# Mutating a minibinder against an archease domain-containing protein

The target is an archease domain-containing protein from Planctomycetota, or possibly one domain of it: MYELFEHTADLGLRIIAPDLATLFSEAAVCLFSAVVEDLTTIRESQSWELQIPRDGGLDDLLFDWLRALLSHADVHRVLLGRFDVQVTDAGMHARIFGEPIDRDRHPLSHEVKAITYHGLTIEPRDGGWFAEIIVDI

The starting design is an 82-residue minibinder: MSLPGRRAREKAQEVLQEKLGRSEPIDFELNQIGDVTKRGNTPFYATVFDEETRRWHYVILWVSPDGERINVALLLQYESHQ

The predicted pose of the binder on its target:
């Protein structure tokens, strides 16, 4: 489960999940739900393998994950809508799926300018995981 | 070349050599992909085509102001499905 919430002039991402792999995939889905109004409009005609070595705590890994997705999507001018994630002690690995932005078909919403460390939380909760992070719009 | 740019190039070389199993220097493009972040980190994007596997490899790098900390993400592009 994920949701967006207002935070001053920025936007918050909030995720609750049963495990880390789901937490990371839902965080990515949440991020792109701020970019496009209807995630079902994103086809899966392109895919990439993504790997991030762990260089700190889970909070750093989550930040690096979302930042990498945003940077990659921006450089290649794509929208991403599906994320198959594995999280280990060594870091993370993912297969990510999307397509080029099509302004006639994709109902674009916010421009996410940056991922921030503001309000960044990732912690165990009720046998699962909770995360929250603020993004600049 | 700036200090963050030199550090980014050194790190990209290390990471790509390891990923591609190469001992010789790899010829890749490196570009800054945005302004310095609020925390002072400089973002770079390295791109190389691996002739052996015929696949594009990318490295995203964020370099701290003093060049001592560099975070990376590695990507490999799959072929488009038709």
């Amino acid at each position: 489960m994920y949701e967006l919430f207002e935070h001053t002039a920025d936007l918050g991402l909030r995720i609750i999940a049963p495990d880390l792999a789901t937490l990371f995939s839902e965080a990515a889905v949440c991020l792109f739900s701020a970019v496009v109004e209807d995630l079902t409009t994103i086809r899966e005609s392109q895919s990439w393998e993504l790997q991030i070595p762990r260089d700190g705590g889970l909070d750093d890994l989550l930040f690096d994950w979302l930042r990498a997705l945003l940077s990659h999507a921006d450089v290649h001018r794509v929208l991403l809508g599906r994320f198959d994630v594995q999280v280990t002690d060594a870091g993370m690995h993912a297969r990510i799926f999307g397509e080029p932005i099509d302004r006639d078909r994709h109902p674009l919403s916010h421009e996410v300018k940056a991922i921030t460390y503001h309000g960044l939380t990732i912690e165990p909760r009720d046998g699962g995981w909770f995360a929250e992070i603020i993004v600049d719009i | 070349m700036s200090l963050p740019g030199r550090r980014a190039r050194e790190k990209a070389q290390e990471v790509l050599q390891e990923k591609l199993g190469r001992s010789e220097p790899i010829d890749f493009e490196l570009n800054q992909i945005g302004d310095v972040t609020k925390r002072g980190n400089t973002p770079f994007y390295a791109t190389v085509f691996d002739e052996e596997t015929r696949r594009w490899h990318y490295v995203i790098l964020w370099v701290s102001p003093d060049g001592e900390r560099i975070n990376v993400a590695l990507l490999l592009q799959y072929e488009s499905h038709q």

The site combines a strand and a helix. The binder's fourth strand runs beside target residues S47 to P53, joined to them by backbone hydrogen bonds. Side chains from its second and third strands rest on the target helix carrying R67, A68, S71, H72, V75 and H76. In a binder loop, K38 forms a salt bridge with target D136, and R39 lies against target Y117.

All structures and changes in binding here come from computation, not measurement. Each variant is made from the best design so far and ranked against it. Mutations are always in the binder.

## Design 1: Y58F

Problem: Y58, in the third strand, leans on target H76. Is Y58F likely to gain or lose affinity?

Solution: It is predicted to lose a great deal, and no reliable bound structure emerges. The hydroxyl seems to matter, though the original contact doesn't explain why.

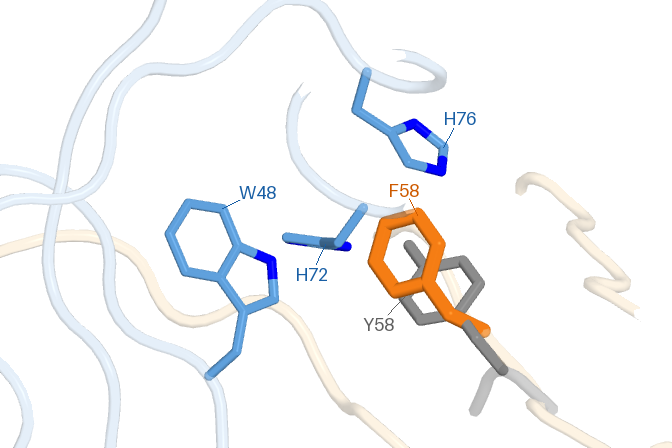
Y58F near target W48, H72 and H76, with the old side chain in gray, the new one in orange and target residues in blue. These views use one predicted model apiece and draw its polar contacts as dashes; the discussion ignores those that don't recur across predictions.

## Design 2: L75Y

Problem: L75, in the fourth strand, touches target L50 and H72. If you tried L75Y, what would you anticipate?

Solution: A steep decline in predicted binding, with the binder's position left uncertain. Tyrosine may be too large for this space between the target's strand and helix.

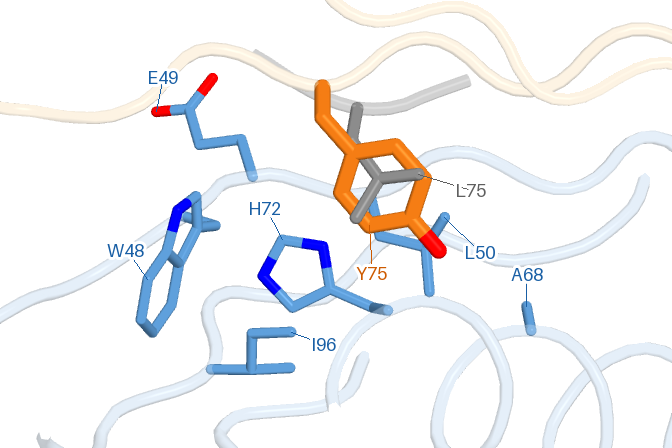
L75Y among target W48, L50, A68, H72 and I96.

## Design 3: L76F

Problem: L76, in the fourth strand, shares a backbone hydrogen bond with target E49. Is L76F expected to bind more tightly than the best design so far?

Solution: No, less tightly in the prediction, and without a dependable pose. Phenylalanine could make the same backbone bond, so its bulk is a possible cause.

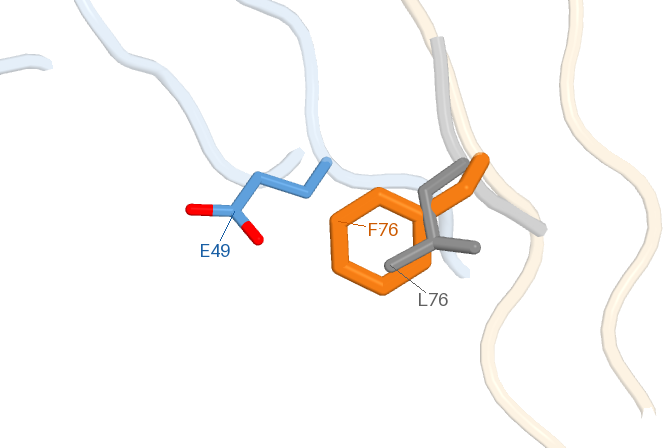
L76F beside target E49.

## Design 4: W62F

Problem: W62, in the third strand, covers target R67 and A68. Is W62F likely to raise or lower affinity?

Solution: Predicted affinity falls sharply, and the complex cannot be modelled with confidence. The smaller ring probably cannot cover the helix as tryptophan does.

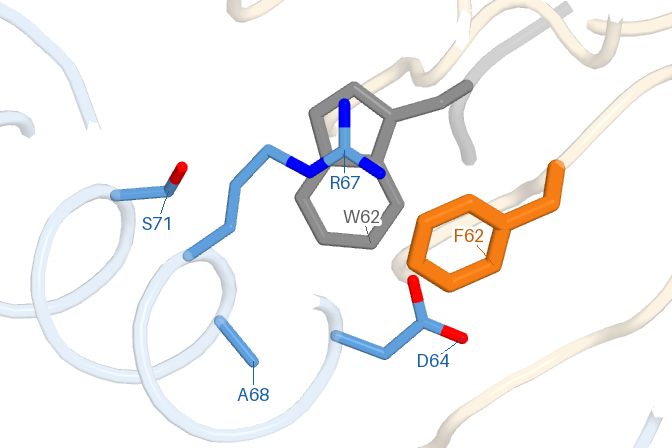
W62F with target D64, R67, A68 and S71.

## Design 5: W62K

Problem: W62K puts a flexible, charged side chain in place of that same ring over target R67 and A68. What outcome would you expect?

Solution: A large decline in computed binding, with no trustworthy pose. Lysine lacks the broad aromatic face, and target R67 may repel its positive charge.

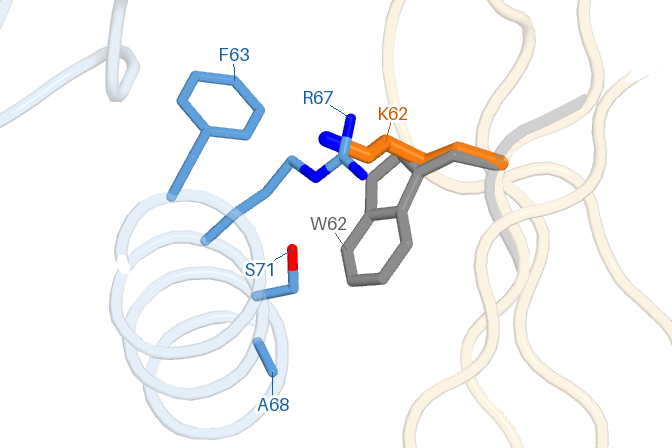
W62K laid onto the earlier design's pose, with target F63, R67, A68 and S71.

## Design 6: Y45L+R69A

Problem: Y45, in the second strand, hydrogen-bonds to target H72 and H76 and touches target V75. Binder R69, in a loop, grazes target D55. Should Y45L+R69A bind more tightly?

Solution: No, it is predicted to bind far less tightly, and its placement is unresolved. Leucine cannot make tyrosine's hydrogen bonds, but either mutation could be responsible.

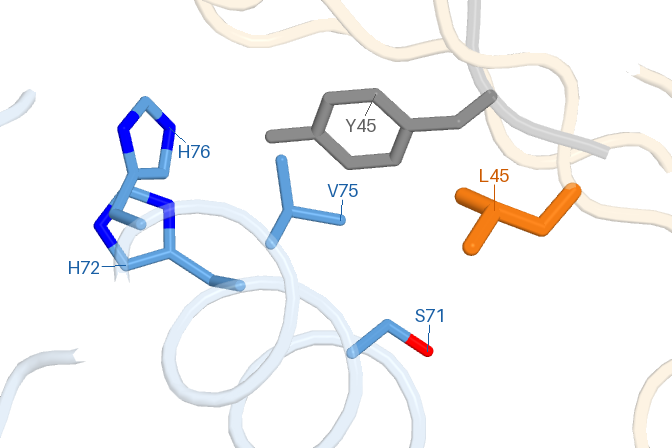
Y45L with target S71, H72, V75 and H76.

## Design 7: A73L

Problem: A73, in the fourth strand, sits against target I52. Does A73L stand to gain or lose affinity?

Solution: It loses heavily in the prediction, which offers no firm binding position. There is probably too little room for leucine where the strands meet.

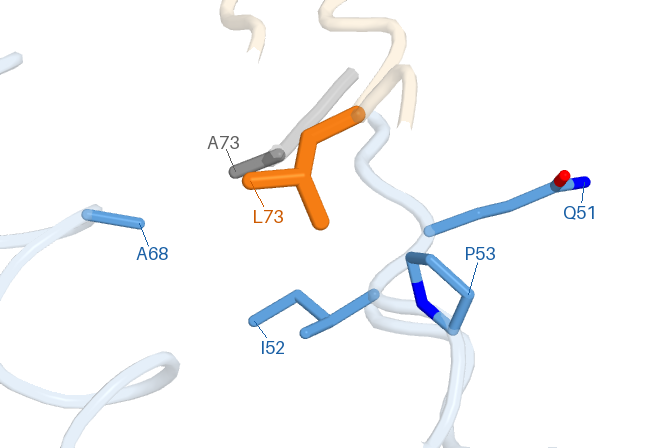
A73L near target Q51, I52, P53 and A68.

## Design 8: L74E

Problem: L74, also in the fourth strand, pairs its backbone with target Q51. What would you anticipate from L74E?

Solution: A decline in predicted binding, and an uncertain pose. Glutamate favors strands less than leucine does and offers less nonpolar surface, either of which might loosen the pairing.

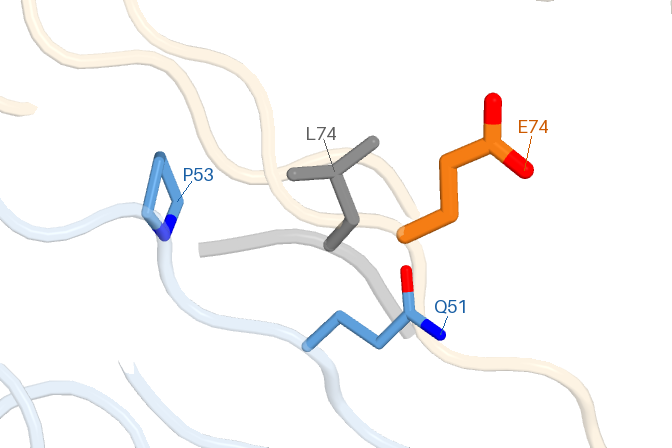
L74E beside target Q51 and P53.

## Design 9: R69S

Problem: Loop residue R69 makes only glancing contact with target D55. Does R69S tighten modelled binding?

Solution: No, modelled binding is far weaker, with no reliable complex. So light a contact doesn't explain the loss. The result also cautions against blaming Y45L for design 6, which removed this arginine too.

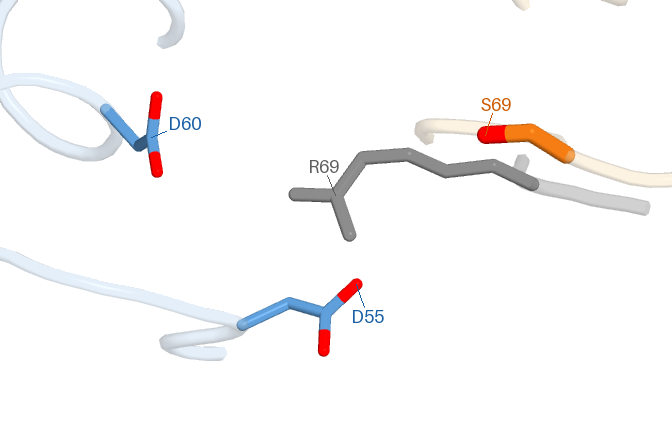
R69S with target D55 and D60.

## Design 10: W62F+L75I

Problem: Binder W62 rests on target R67 and A68, and binder L75 on target L50 and H72. Is W62F+L75I likely to gain or lose affinity?

Solution: It is predicted to lose much of it, and the pose is unclear. W62F is already very costly alone, so the effect of isoleucine's different branching remains unknown.

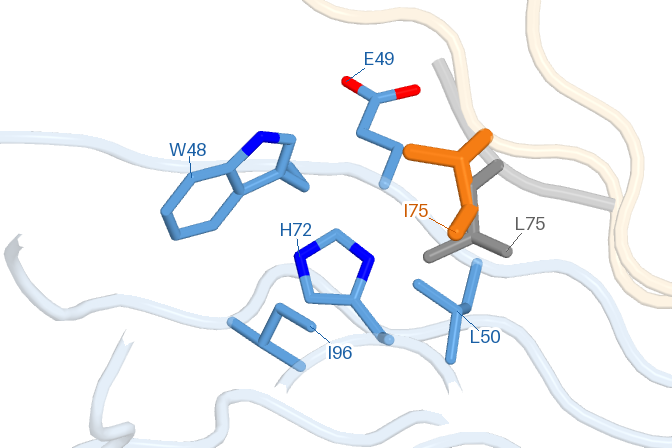
L75I among target W48, E49, L50, H72 and I96.

## Design 11: L74Y

Problem: L74 meets target Q51 through a backbone hydrogen bond. If you tried L74Y, what would happen to binding?

Solution: A large predicted improvement, and L74Y is carried forward. Y74 keeps the backbone bond and now also lies against Q51, which gains a hydrogen bond from binder K19. Tyrosine suits strands, and its flat ring plausibly gives the glutamine a surface that neither leucine nor glutamate supplies.

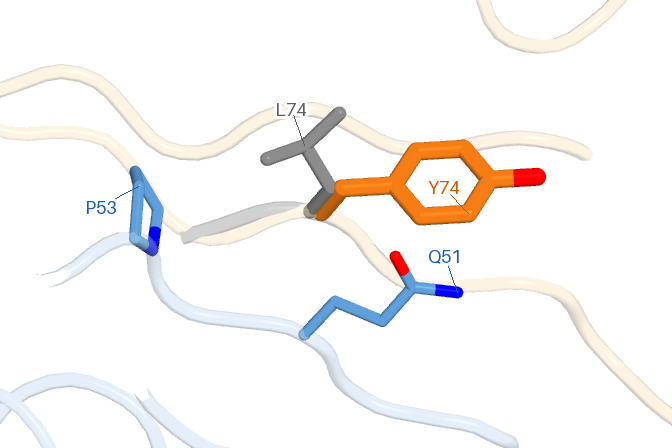
L74Y beside target Q51 and P53.

## Design 12: I60R+W62S

Problem: In the third strand, I60 contacts target A68 and S71, while W62 contacts target R67 and A68. Is I60R+W62S expected to bind more tightly than the best design so far?

Solution: No, the prediction is for much looser binding. Binder R60 touches target R67 and S71, hydrogen-bonding to the serine but bringing two positive charges close. Binder S62 hydrogen-bonds to target R67, and binder V72 loses contact with target P53. Repulsion and lost nonpolar packing probably outweigh the new bonds, though the two mutations' effects can't be separated.

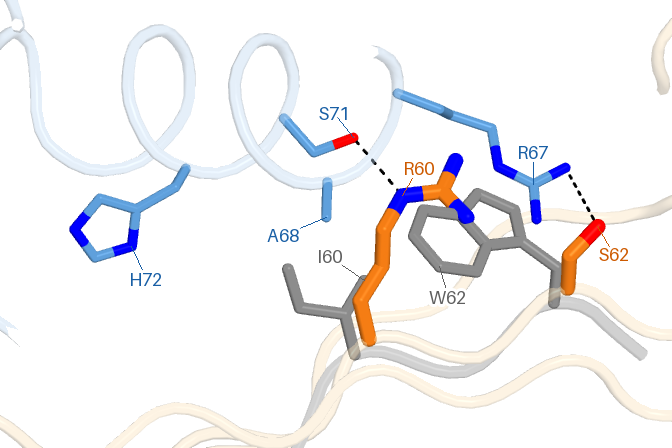
I60R+W62S with target R67, A68, S71 and H72.

## Design 13: Y78Q

Problem: Loop residue Y78 touches target S47, W48, E49 and R95, with a backbone hydrogen bond to S47 and another hydrogen bond to E49. Is Y78Q likely to gain or lose affinity?

Solution: It is predicted to gain, and Y78Q joins L74Y. Q78 gives up the R95 contact and the E49 hydrogen bond but keeps the rest, while binder Y58 now reaches target W48 and H72. Removing the ring may let the binder settle more closely.

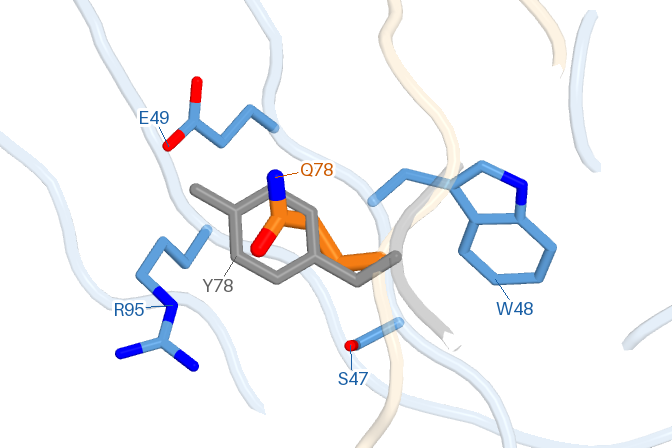
Y78Q with target S47, W48, E49 and R95.

## Design 14: N41E+Q78G

Problem: Loop residue N41 has no consistent target contact. Binder Q78 touches target S47, W48 and E49 and bonds to the S47 backbone. What would you expect from N41E+Q78G?

Solution: An improvement in predicted binding, so both mutations stay. E41 forms a salt bridge with target R67, and G78 keeps only the backbone bond. Binder R55 gains a salt bridge with target E49, and binder N71 a hydrogen bond to target D64. Better charge pairing is a plausible reason, but neither mutation is tested alone.

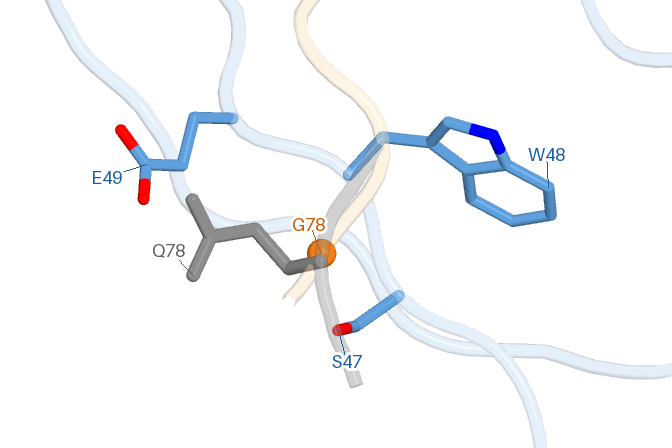
Q78G with target S47, W48 and E49.

## Design 15: A73S

Problem: A73S adds a hydroxyl to the small side chain facing target I52. Should it bind more tightly?

Solution: No, predicted binding is about as tight, and alanine stays. S73 only brushes target L50, Q51, I52, D64 and A68. Together with A73L, this suggests that size matters more here than polarity.

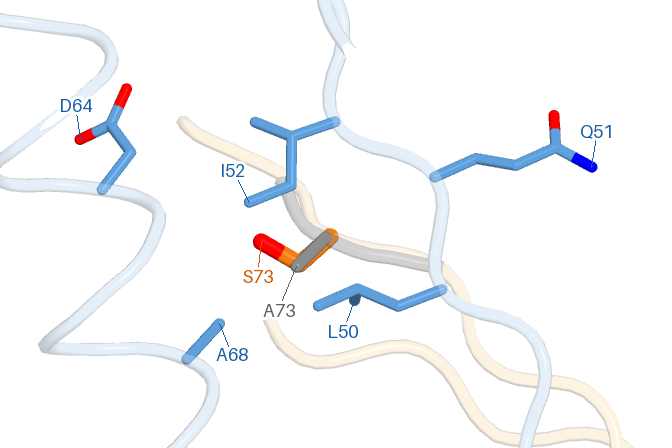
A73S among target L50, Q51, I52, D64 and A68.

## Design 16: L76A

Problem: L76 now rests against target E49 as well as bonding to its backbone. Is L76A likely to gain or lose affinity?

Solution: Likely neither: computed affinity holds, and leucine is retained. A76 keeps only the backbone bond. Binder E79 gains a backbone hydrogen bond to target S47, while binder Y58 loses target W48. The backbone seems to do the work at position 76, which tolerates a smaller side chain, whereas the larger phenylalanine hurts the starting design.

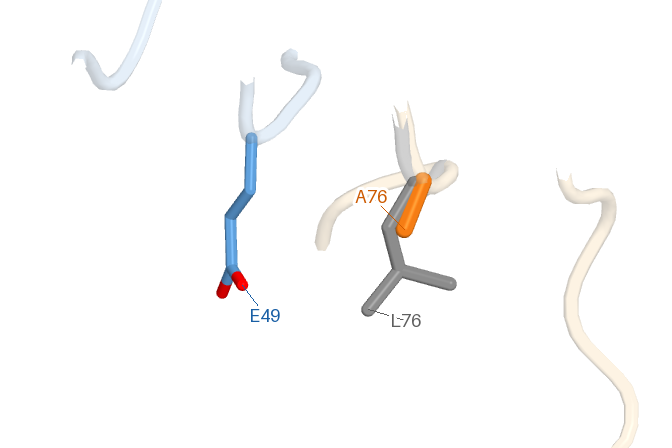
L76A beside target E49.

## Design 17: L75N

Problem: L75N puts a polar side chain of similar size where leucine meets target L50 and H72. What outcome would you anticipate?

Solution: A decline in predicted binding. N75 keeps the L50 contact but loses H72. Binder Y45 also loses its hydrogen bond to target H72, and binder Y58 its contacts with target W48 and H72. Leucine's nonpolar fit appears to support its neighbors too.

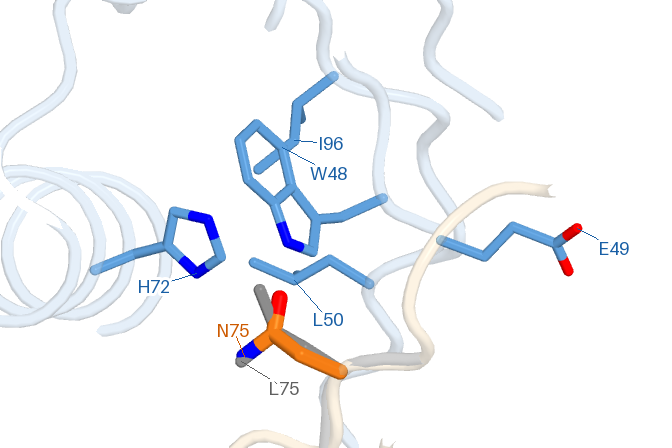
L75N among target W48, E49, L50, H72 and I96.

## Design 18: K19T

Problem: K19, in the binder's first helix, hydrogen-bonds to target Q51. Is K19T expected to bind more tightly?

Solution: No, about equally in the prediction, so lysine stays. T19 makes no lasting target contact. The bond seems dispensable, which suggests that L74Y owes its benefit more to the tyrosine itself.

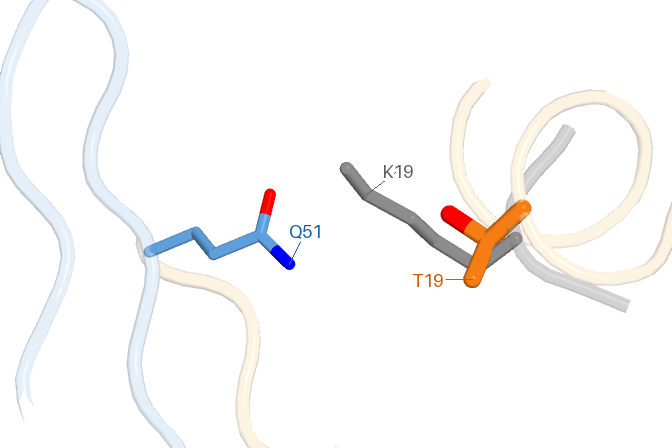
K19T with target Q51.

## The best design overall

The best is design 14, which carries N41E+L74Y+Y78G relative to the start. It ranks far above the starting design, and its interface is predicted with confidence.

Its sequence is: MSLPGRRAREKAQEVLQEKLGRSEPIDFELNQIGDVTKRGETPFYATVFDEETRRWHYVILWVSPDGERINVAYLLQGESHQ

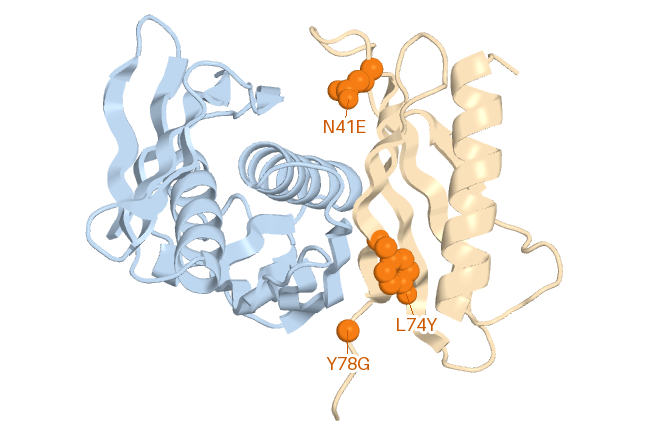
The whole final complex, with the target in pale blue, the binder in pale orange and side chains that differ from the start as orange spheres.

## What this target wants from a binder

The predictions favor a strand that pairs with the target's, through backbone bonds from binder positions 74, 76 and 78 to target Q51, E49 and S47. Along it, they prefer a small residue at 73, tyrosine at 74 and leucine at 75. Position 76 accepts leucine or alanine, and 78 does better without its tyrosine ring.

Against the target helix, they favor keeping binder W62 and Y58, where even phenylalanine is a poor substitute. Binder Y45 and I60 also contact this helix, although neither is mutated alone. Around that core, the best model pairs binder E41 with target R67 and binder R55 with target E49. Binder R69 is worth keeping despite its faint contact.

The predictions disfavor added bulk at binder positions 73, 75 and 76, glutamate at 74 and a polar residue at 75. Positive charge near target R67 also looks best avoided, though both designs that put it there lose W62 as well.